The target was a bacterial transcriptional regulator, the AbiEi antitoxin of a type IV toxin-antitoxin system.

Target sequence: MRQLLHSLYALASAERYLFTPEDLRGLLPELSDGAFKTLLSRADRSGLLRRVCRGLYVFEPAAPRDGLLLFHAAARLRANHFNYISLETALSDAGAISQVPISWLTVMSSARSSRIDCGRWGTLEFVHTRQQPADVAEHLQYDARCRLWRATTQLALRDMRATRRSMDLVAPDRMDGSSTDEPV

Starting minibinder sequence: SKLERIRKRIKKFAAILESQWGFDLEGLIDDREKLIKTLKEKRKEASEEVKKFIEKFIELLEEEKKEE

The predicted pose of the binder on its target:
């Protein structure tokens, strides 16, 4: 434990404060698999290296505390897949939804749908899409603070309809009249 | 203009390759022929998802050449 925390205090930063078990394993290559798993359980209980969800840990001392942990977690958890912020999160950030669930992030993903309880940080929801990146590229902007691609309002509304999300909270004047990027 | 729209799409496709799939395209964006050659080589080893994206990127680059 002490050696792990020492390494994390030296390595971690606001740029890298979320770690997978594989990342942590690389810091302690001599441990057996059993000893490593026990160490991860103890690390979570310490309050310094907390489990965010299955497969992801936060080194609390380095966390930037900017409210973006779920975004950074989504980017880390599915780094090898196509993902973008969409649905209720994208609509709320664009002002098209008048009410937002507390600490709930919605991400369209090429991997399967999943809802992940991240405890005190909230809920991370991946919603599967068969859309190819080339087909939606024009409707995406990279958000460097979130480290994720972000849908325009037009794509987010299209995704809501395609995945049959409730449209009850969408502002009426934003359902059609605010969409200037119709499919062409 | 049509050409301006194509060039905006080219920049977006390049950004996706770099940020999503880790390609290094520095120095290639301003040399269309070298970019197409590099993309064709990278396509050979790419996953099916990345391969489809690269094919559309090449089509877009060829469309730019046609419109100039």
């Amino acid at each position: 434990m002490r050696q792990l925390l020492h390494s994390l205090y030296a390595l971690a930063s606001a740029e890298r404060y979320l770690f997978t078990p594989e990342d942590l394993r690389g810091l302690l290559p001599e441990l057996s698999d059993g000893a490593f798993k026990t160490l991860l359980s103890r690390a979570d209980r310490s309050g310094l290296l907390r489990r965010v969800c299955r497969g992801l840990y936060v080194f609390e001392p380095a966390a930037p505390r900017d409210g973006l942990l779920l975004f950074h977690a989504a980017a880390r958890l599915r780094a090898n897949h196509f993902n973008y912020i969409s649905l209720e999160t994208a609509l709320s950030d664009a002002g098209a939804i008048s009410q937002v669930p507390i600490s709930w992030l919605t991400v369209m993903s090429s991997a399967r749908s999943s809802r992940i309880d991240c405890g005190r940080w909230g809920t991370l929801e991946f919603v599967h899409t068969r859309q190819q990146p080339a087909d939606v590229a024009e409707h995406l902007q990279y958000d460097a603070r979130c480290r994720l691609w972000r849908a325009t309002t037009q794509l987010a509304l299209r995704d809501m309809r395609a995945t049959r999300r409730s449209m009850d909270l969408v502002a009426p004047d934003r359902m059609d009249g605010s969409s200037t990027d119709e499919p062409v | 203009s049509k050409l301006e729209r194509i060039r905006k799409r080219i920049k977006k496709f390049a950004a996706i390759l770099e940020s999503q799939w880790g390609f290094d395209l520095e120095g290639l964006i301003d040399d269309r022929e070298k970019l197409i050659k590099t993309l064709k080589e990278k396509r050979k080893e790419a996953s099916e998802e990345v391969k489809k994206f690269i094919e559309k990127f090449i089509e877009l680059l060829e469309e730019e050449k046609k419109e100039e």

All structures, gains, losses and ties described here were computational estimates, not measurements.

Trial 1 made the replacement S19→T in the binder's first helix, where serine had hydrogen-bonded to the target's W149. As I read the prediction, this was a gain for binding. Threonine kept the bond and also packed against the target's Y142, probably because its extra methyl group offered the ring a nonpolar surface without sacrificing the hydroxyl. The variant became the incumbent, the design to beat.

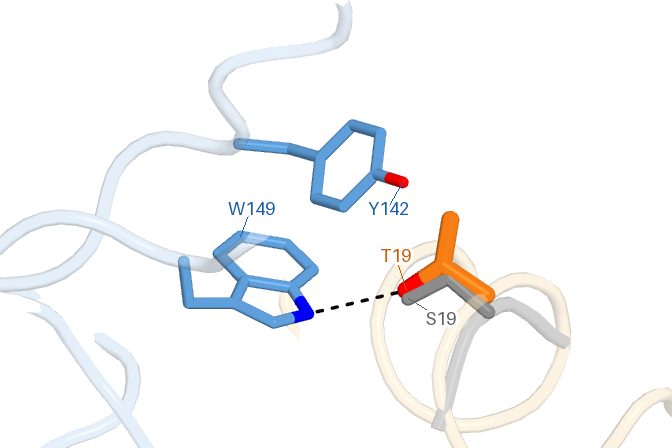
S19→T beside the target's Y142 and W149, with the old side chain gray, the new one orange and target residues blue. Throughout, dashed lines are the polar contacts of just the one model drawn; some don't hold up in repeat predictions, and the text doesn't count them.

Trial 2 tried F53→L in the binder's third helix, where phenylalanine had rested on the target's P133 and A134. Interaction with the target was predicted to be disfavoured. Leucine reached only P133, and the pose shifted. The binder's F13 and I16 left the target's A137 for P133 and F82 respectively, its W21 lost P133, and its R9 gained a hydrogen bond to the A134 backbone. The smaller side chain may have left this patch poorly filled, and F53 stayed.

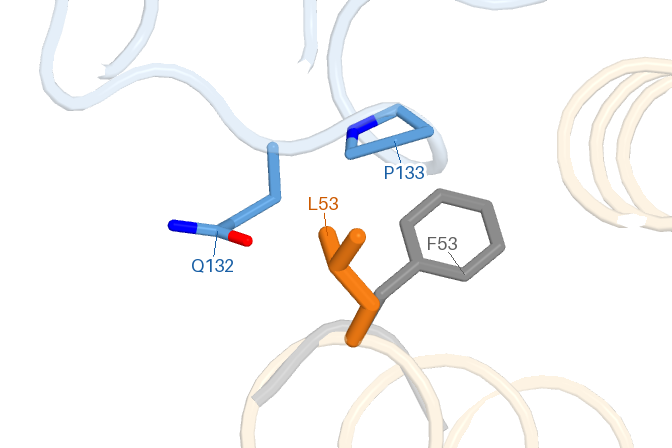
F53→L near the target's Q132 and P133, with the old binder laid onto the new pose.

Trial 3 tested K56→W, also in the third helix, at a lysine that had lain against the target's A134. What this did in the model was reduce binding. Tryptophan still touched only A134. The binder's R9, K12 and W21 gained hydrogen bonds to the target backbone, but its F13 and I16 lost the target's A137, and W21 lost P133. The bulky ring seemed to disturb nearby packing without finding any new surface.

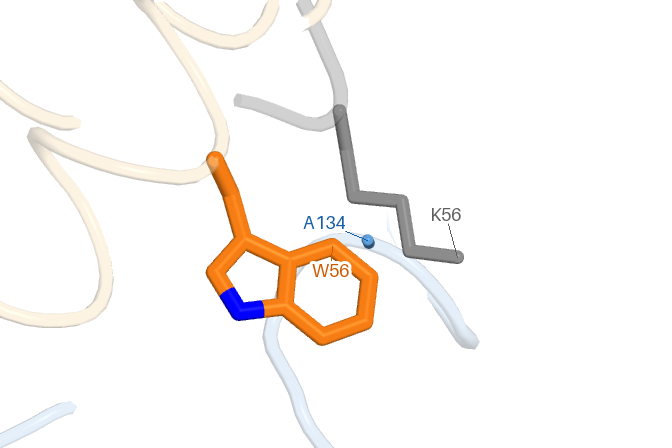
K56→W next to the target's A134.

Trial 4 combined F13→L with F53→L. The binder's F13, in the first helix, had touched the target's A134 and A137, while F53 had covered P133 and A134. Against the target, this variant was predicted to perform far better than the incumbent. L13 sat on P133 and A134, and L53 on P133. The binder's I16 traded the target's A137 for F82 and P133, its R9 bonded to the A134 backbone, and its W21 left P133. Since F53→L alone had hurt, F13→L made the difference in this pairing, perhaps by letting the helices settle around the proline. Both leucines were carried forward.

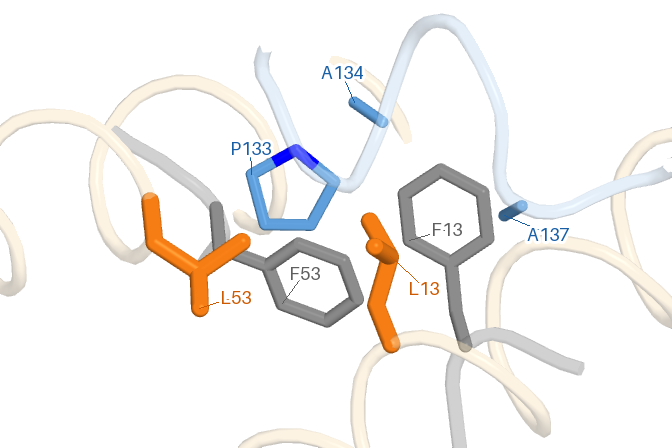
F13→L and F53→L with the target's P133, A134 and A137.

Trial 5 paired I16→A with W21→F in the first helix. In the incumbent, I16 had packed against the target's F82, P133 and W149, while W21 lay along its N80, H81 and F82 and hydrogen-bonded to the N80 backbone. The computed result placed the pair far below the incumbent. No reliable binding arrangement emerged. Alanine removed much of a central hydrophobic side chain and phenylalanine lacked the indole NH, so either could have been responsible.

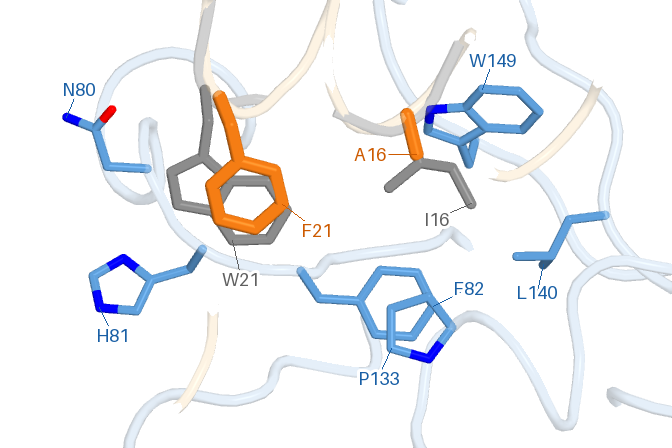
I16→A and W21→F, laid onto the earlier design's pose, among the target's N80, H81, F82, P133 and W149.

Trial 6 made A15→M and I16→V. The binder's A15 had touched the target's W149, and I16 had spanned F82, P133 and W149. Of note, the pair sharply weakened predicted affinity. Valine kept the same partners and methionine added the target's Y142, so the contacts alone did not explain the drop. Looser filling by valine or crowding by methionine was plausible.

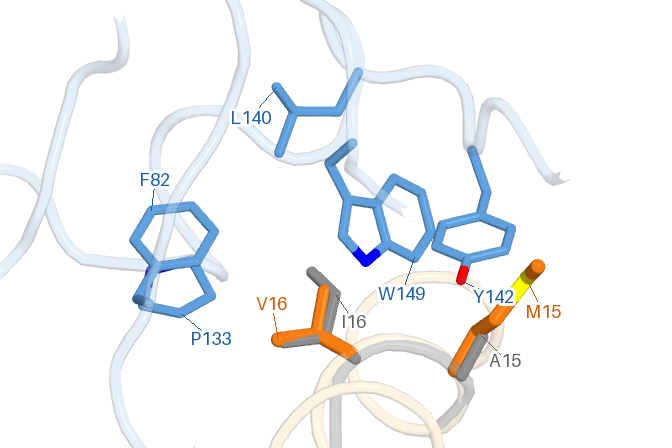
A15→M and I16→V with the target's F82, P133, Y142 and W149.

Trial 7 introduced G22→D and L53→F. The binder's G22, in a loop, had made no lasting contact with the target, and L53 had touched P133. To my eye, the prediction was a loss for binding. D22 stayed out of contact, while F53 regained the target's A134. The binder's Q20 picked up the target's F82, but L13 lost P133, and I16 moved from F82 and P133 back to A137. The ring may have undone the packing reached in trial 4, though losing a flexible loop glycine could also have mattered.

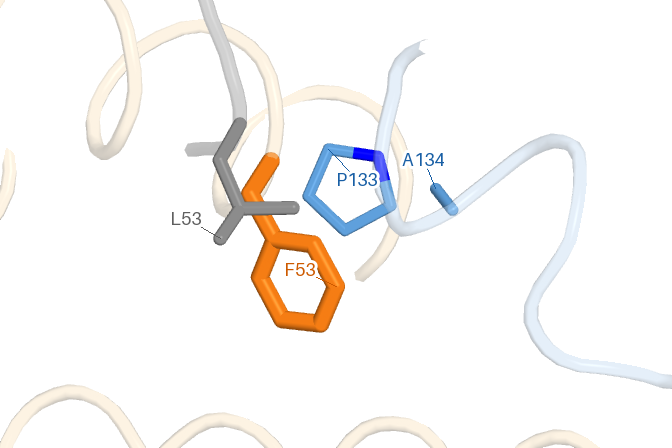
L53→F beside the target's P133 and A134.

Trial 8 joined I16→A to T19→V. The binder's I16 had bridged the target's F82, P133 and W149, and T19 had touched Y142 while hydrogen-bonding to W149. Under this variant, the modelled interaction was strongly disfavoured. The binder found no dependable placement. Valine resembled threonine in shape but could not make its hydrogen bond. Still, I16→A was shared with trial 5, so the cost of losing the hydroxyl remained unknown.

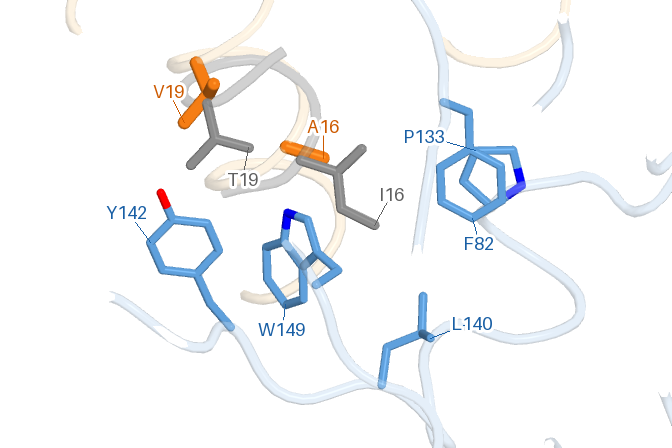
I16→A and T19→V, laid onto the earlier design's pose, near the target's F82, P133, Y142 and W149.

Trial 9 tested K12→Y and E49→I. From the first helix, K12 had packed on the target's A137 and hydrogen-bonded to the backbone of A137 and L140. From the third, E49 had bonded to the target's S110 and F82 backbone. In essence, the pair greatly reduced predicted binding. The modelled complex was too uncertain to read contacts from. Isoleucine had no polar group and tyrosine was a poor substitute for a flexible amine, so both attachments were probably compromised.

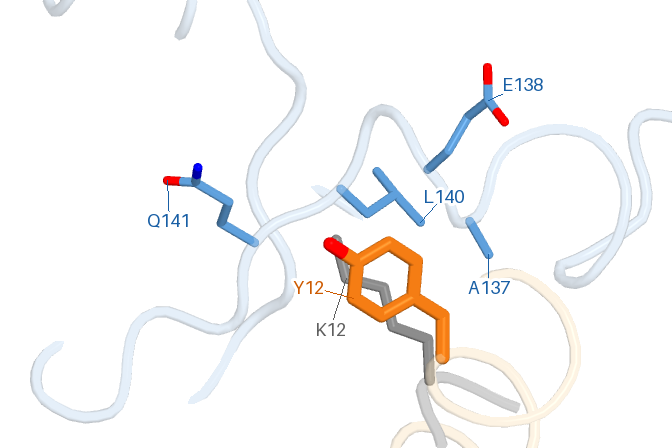
K12→Y near the target's A137, E138, L140 and Q141.

Trial 10 made T19→M and Q20→S at the end of the first helix. T19 had engaged the target's Y142 and W149, while Q20 had hydrogen-bonded to the target's H81 backbone and, through its own backbone, to that of N80. The variant's computed performance was far worse than the incumbent's. Methionine packed on Y142 and W149 without a hydrogen bond, and serine bonded to W149 instead of the N80–H81 loop. The binder's L13 also lost the target's P133. A new bond to W149 apparently could not make up for releasing the loop, though the two replacements were not separated.

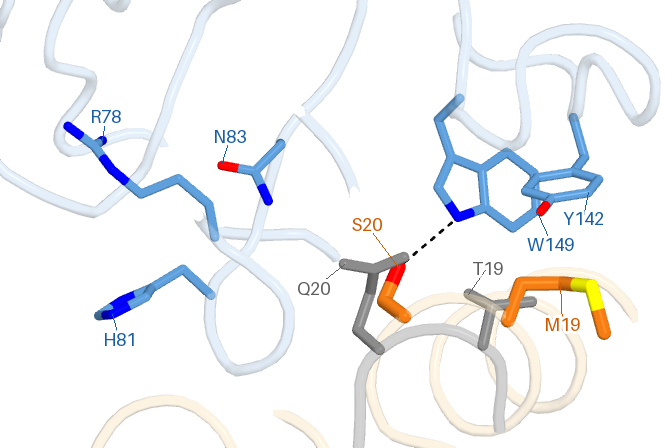
T19→M and Q20→S with the target's H81, N83, Y142 and W149.

Trial 11 tried Q20→K with E49→D. The binder's Q20 had held the backbone of the target's N80 and H81, and E49 had bonded to its F82 backbone and S110. The prediction put this pair well beneath the incumbent. It yielded no trustworthy docked structure. Aspartate kept the charge with less reach, and lysine swapped a neutral amide for a positive charge, so both may have weakened the grip on the same target loop.

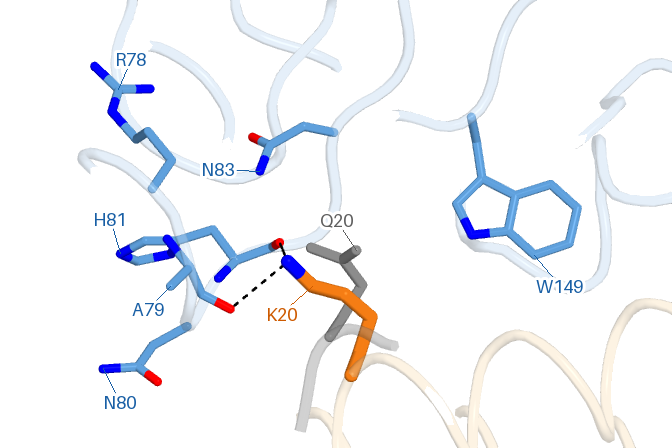
Q20→K near the target's R78, N80, H81 and N83.

Trial 12 made the single replacement E49→S, at the binder glutamate that had bonded to the target's S110 and F82 backbone. For this one, predicted affinity weakened. Serine made no persistent contact, most likely because it was too short to span the gap. This supported a real contribution from E49, although the drop was smaller than in trials 9 and 11.

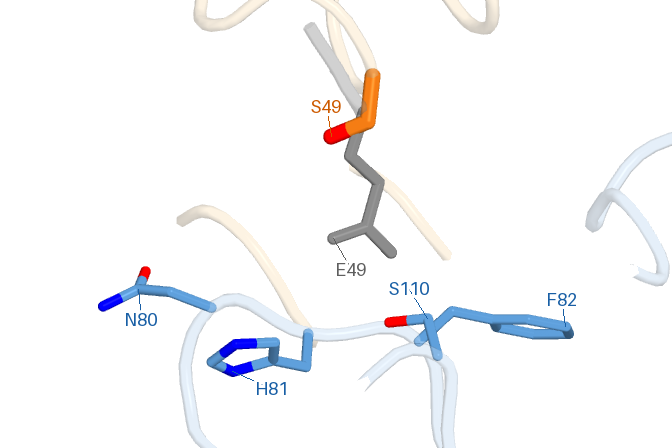
E49→S with the target's N80, H81, F82 and S110.

Trial 13 combined L13→F and A15→G. The binder's L13 had rested on the target's P133 and A134, and A15 on W149. As I saw it, the pair was a non-event for predicted binding. Phenylalanine kept leucine's partners, glycine only grazed W149, and the binder's E49 lost its hydrogen bonds. The contacts did not explain the tie, which cautioned against treating either L13 or the E49 bonds as indispensable. The incumbent was retained.

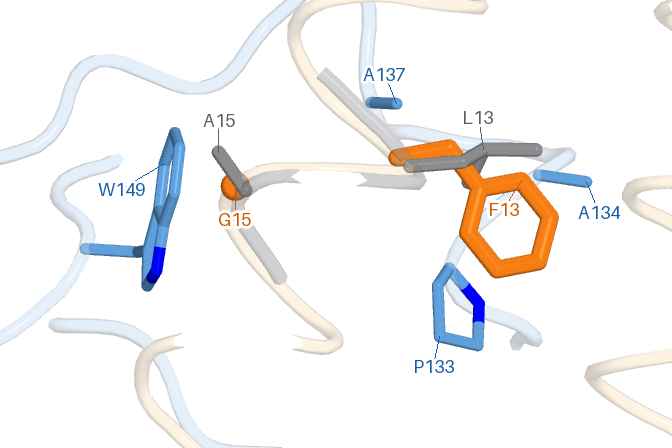
L13→F and A15→G with the target's P133, A134, A137 and W149.

Trial 14 tested I16→M and L53→M. The binder's I16 had contacted the target's F82, P133 and W149, and L53 had contacted P133. With both methionines, interaction was expected to be heavily disfavoured. M53 stayed on P133, and the binder's Q20 gained packing on the target's H81. M16 kept W149 but turned from F82 and P133 toward A137 and L140. Flexible, unbranched side chains may have fitted this surface less firmly than the branched originals.

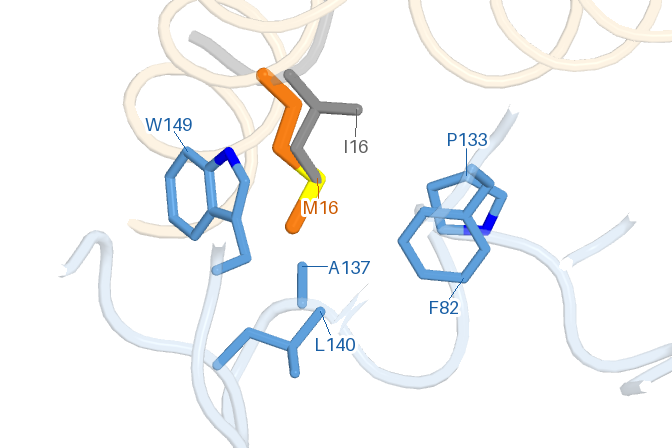
I16→M among the target's F82, P133, A137, L140 and W149.

Trial 15 made E55→D and L60→A in the third helix, where neither binder residue had been in regular contact with the target. What the pair did, according to the model, was boost binding. The new residues also stayed off the interface, while the binder's L13 lost the target's P133 and its I16 lost F82. The contacts gave no explanation, though a change in how the binder's helices sat together was possible. Both replacements entered the incumbent.

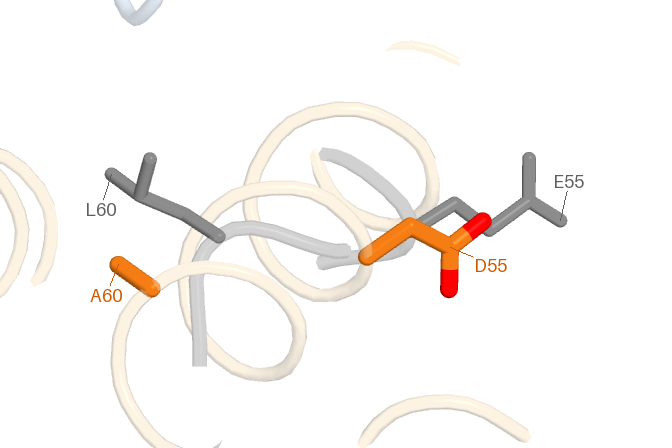
E55→D and L60→A, with no target residue close enough to be drawn.

Trial 16 paired K12→N with Q20→L. The binder's K12 had bonded to the backbone of the target's A137 and L140 and packed on A137 and W149, while Q20 had bonded to the N80 and H81 backbone. Against the target, the variant fared far worse than the incumbent in the prediction. No credible binding geometry was found. Asparagine probably lacked lysine's reach, and leucine's side chain could not hydrogen-bond, which would have loosened the first helix at both sites.

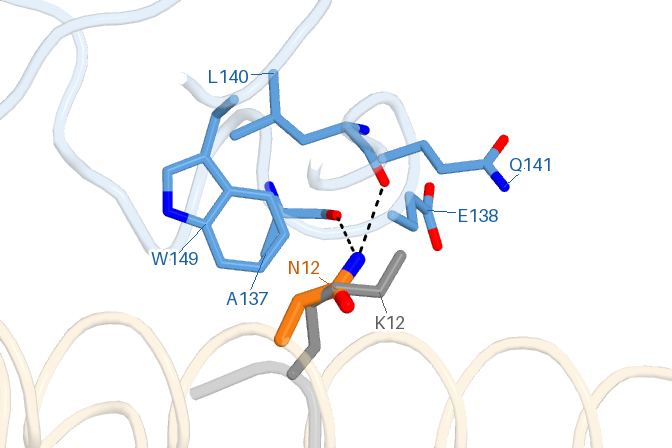
K12→N near the target's A137, E138, L140 and W149.

Trial 17 introduced I16→L and E49→K. The binder's I16 had packed against the target's P133 and W149, and E49 had bonded to its F82 backbone and S110. The computed outcome ranked the variant far below the incumbent. Its position on the target was left unresolved. Leucine moved the branch point of a central side chain, while lysine reversed a charge and could not accept hydrogen bonds as glutamate did. Either might have spoiled the fit.

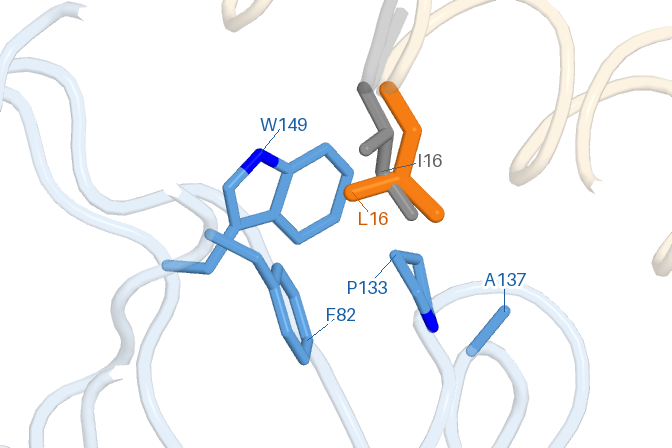
I16→L with the target's F82, P133, A137 and W149.

The best design overall came from trial 15 and carried F13→L, S19→T, F53→L, E55→D and L60→A. Its predicted binding was far better than the starting design's, and its interface was modelled with confidence.

Final sequence: SKLERIRKRIKKLAAILETQWGFDLEGLIDDREKLIKTLKEKRKEASEEVKKLIDKFIEALEEEKKEE

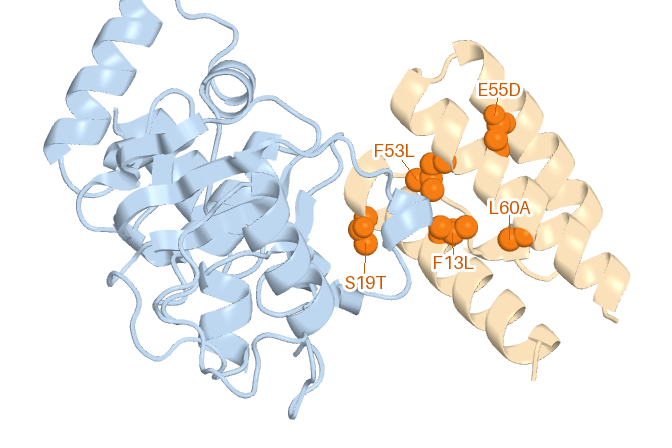
The whole final complex, with the target pale blue, the binder pale orange and the side chains that differ from the start as orange spheres.

The predictions favoured a compact hydrophobic centre with polar attachments around it. Binder position 16 was best left as isoleucine, between the target's P133 and W149. Every variant with alanine, valine, methionine or leucine there fell sharply, although each carried a second replacement. Leucines at binder positions 13 and 53 worked as a pair over the target's A134 and P133, with phenylalanine at 13 tolerated alongside G15. Beside the target's W149 and Y142, the preferred binder residues were a small one at 15 and threonine at 19, which supplied both a hydroxyl and a methyl group.

The polar attachments mostly addressed the target's backbone. The binder's R9 and K12 reached A134, A137 and L140, while its Q20, W21 and E49 held the N80–F82 loop, with E49 also reaching S110. These positions appeared to suit long side chains able to hydrogen-bond, though only E49 was tested alone and R9 was never varied. The predictions argued against shortening these residues or stripping their polar groups, against tryptophan at binder position 56, and against judging a design by added contacts alone. Positions off the interface also deserved attention, since D55 and A60 together improved predicted binding without touching the target.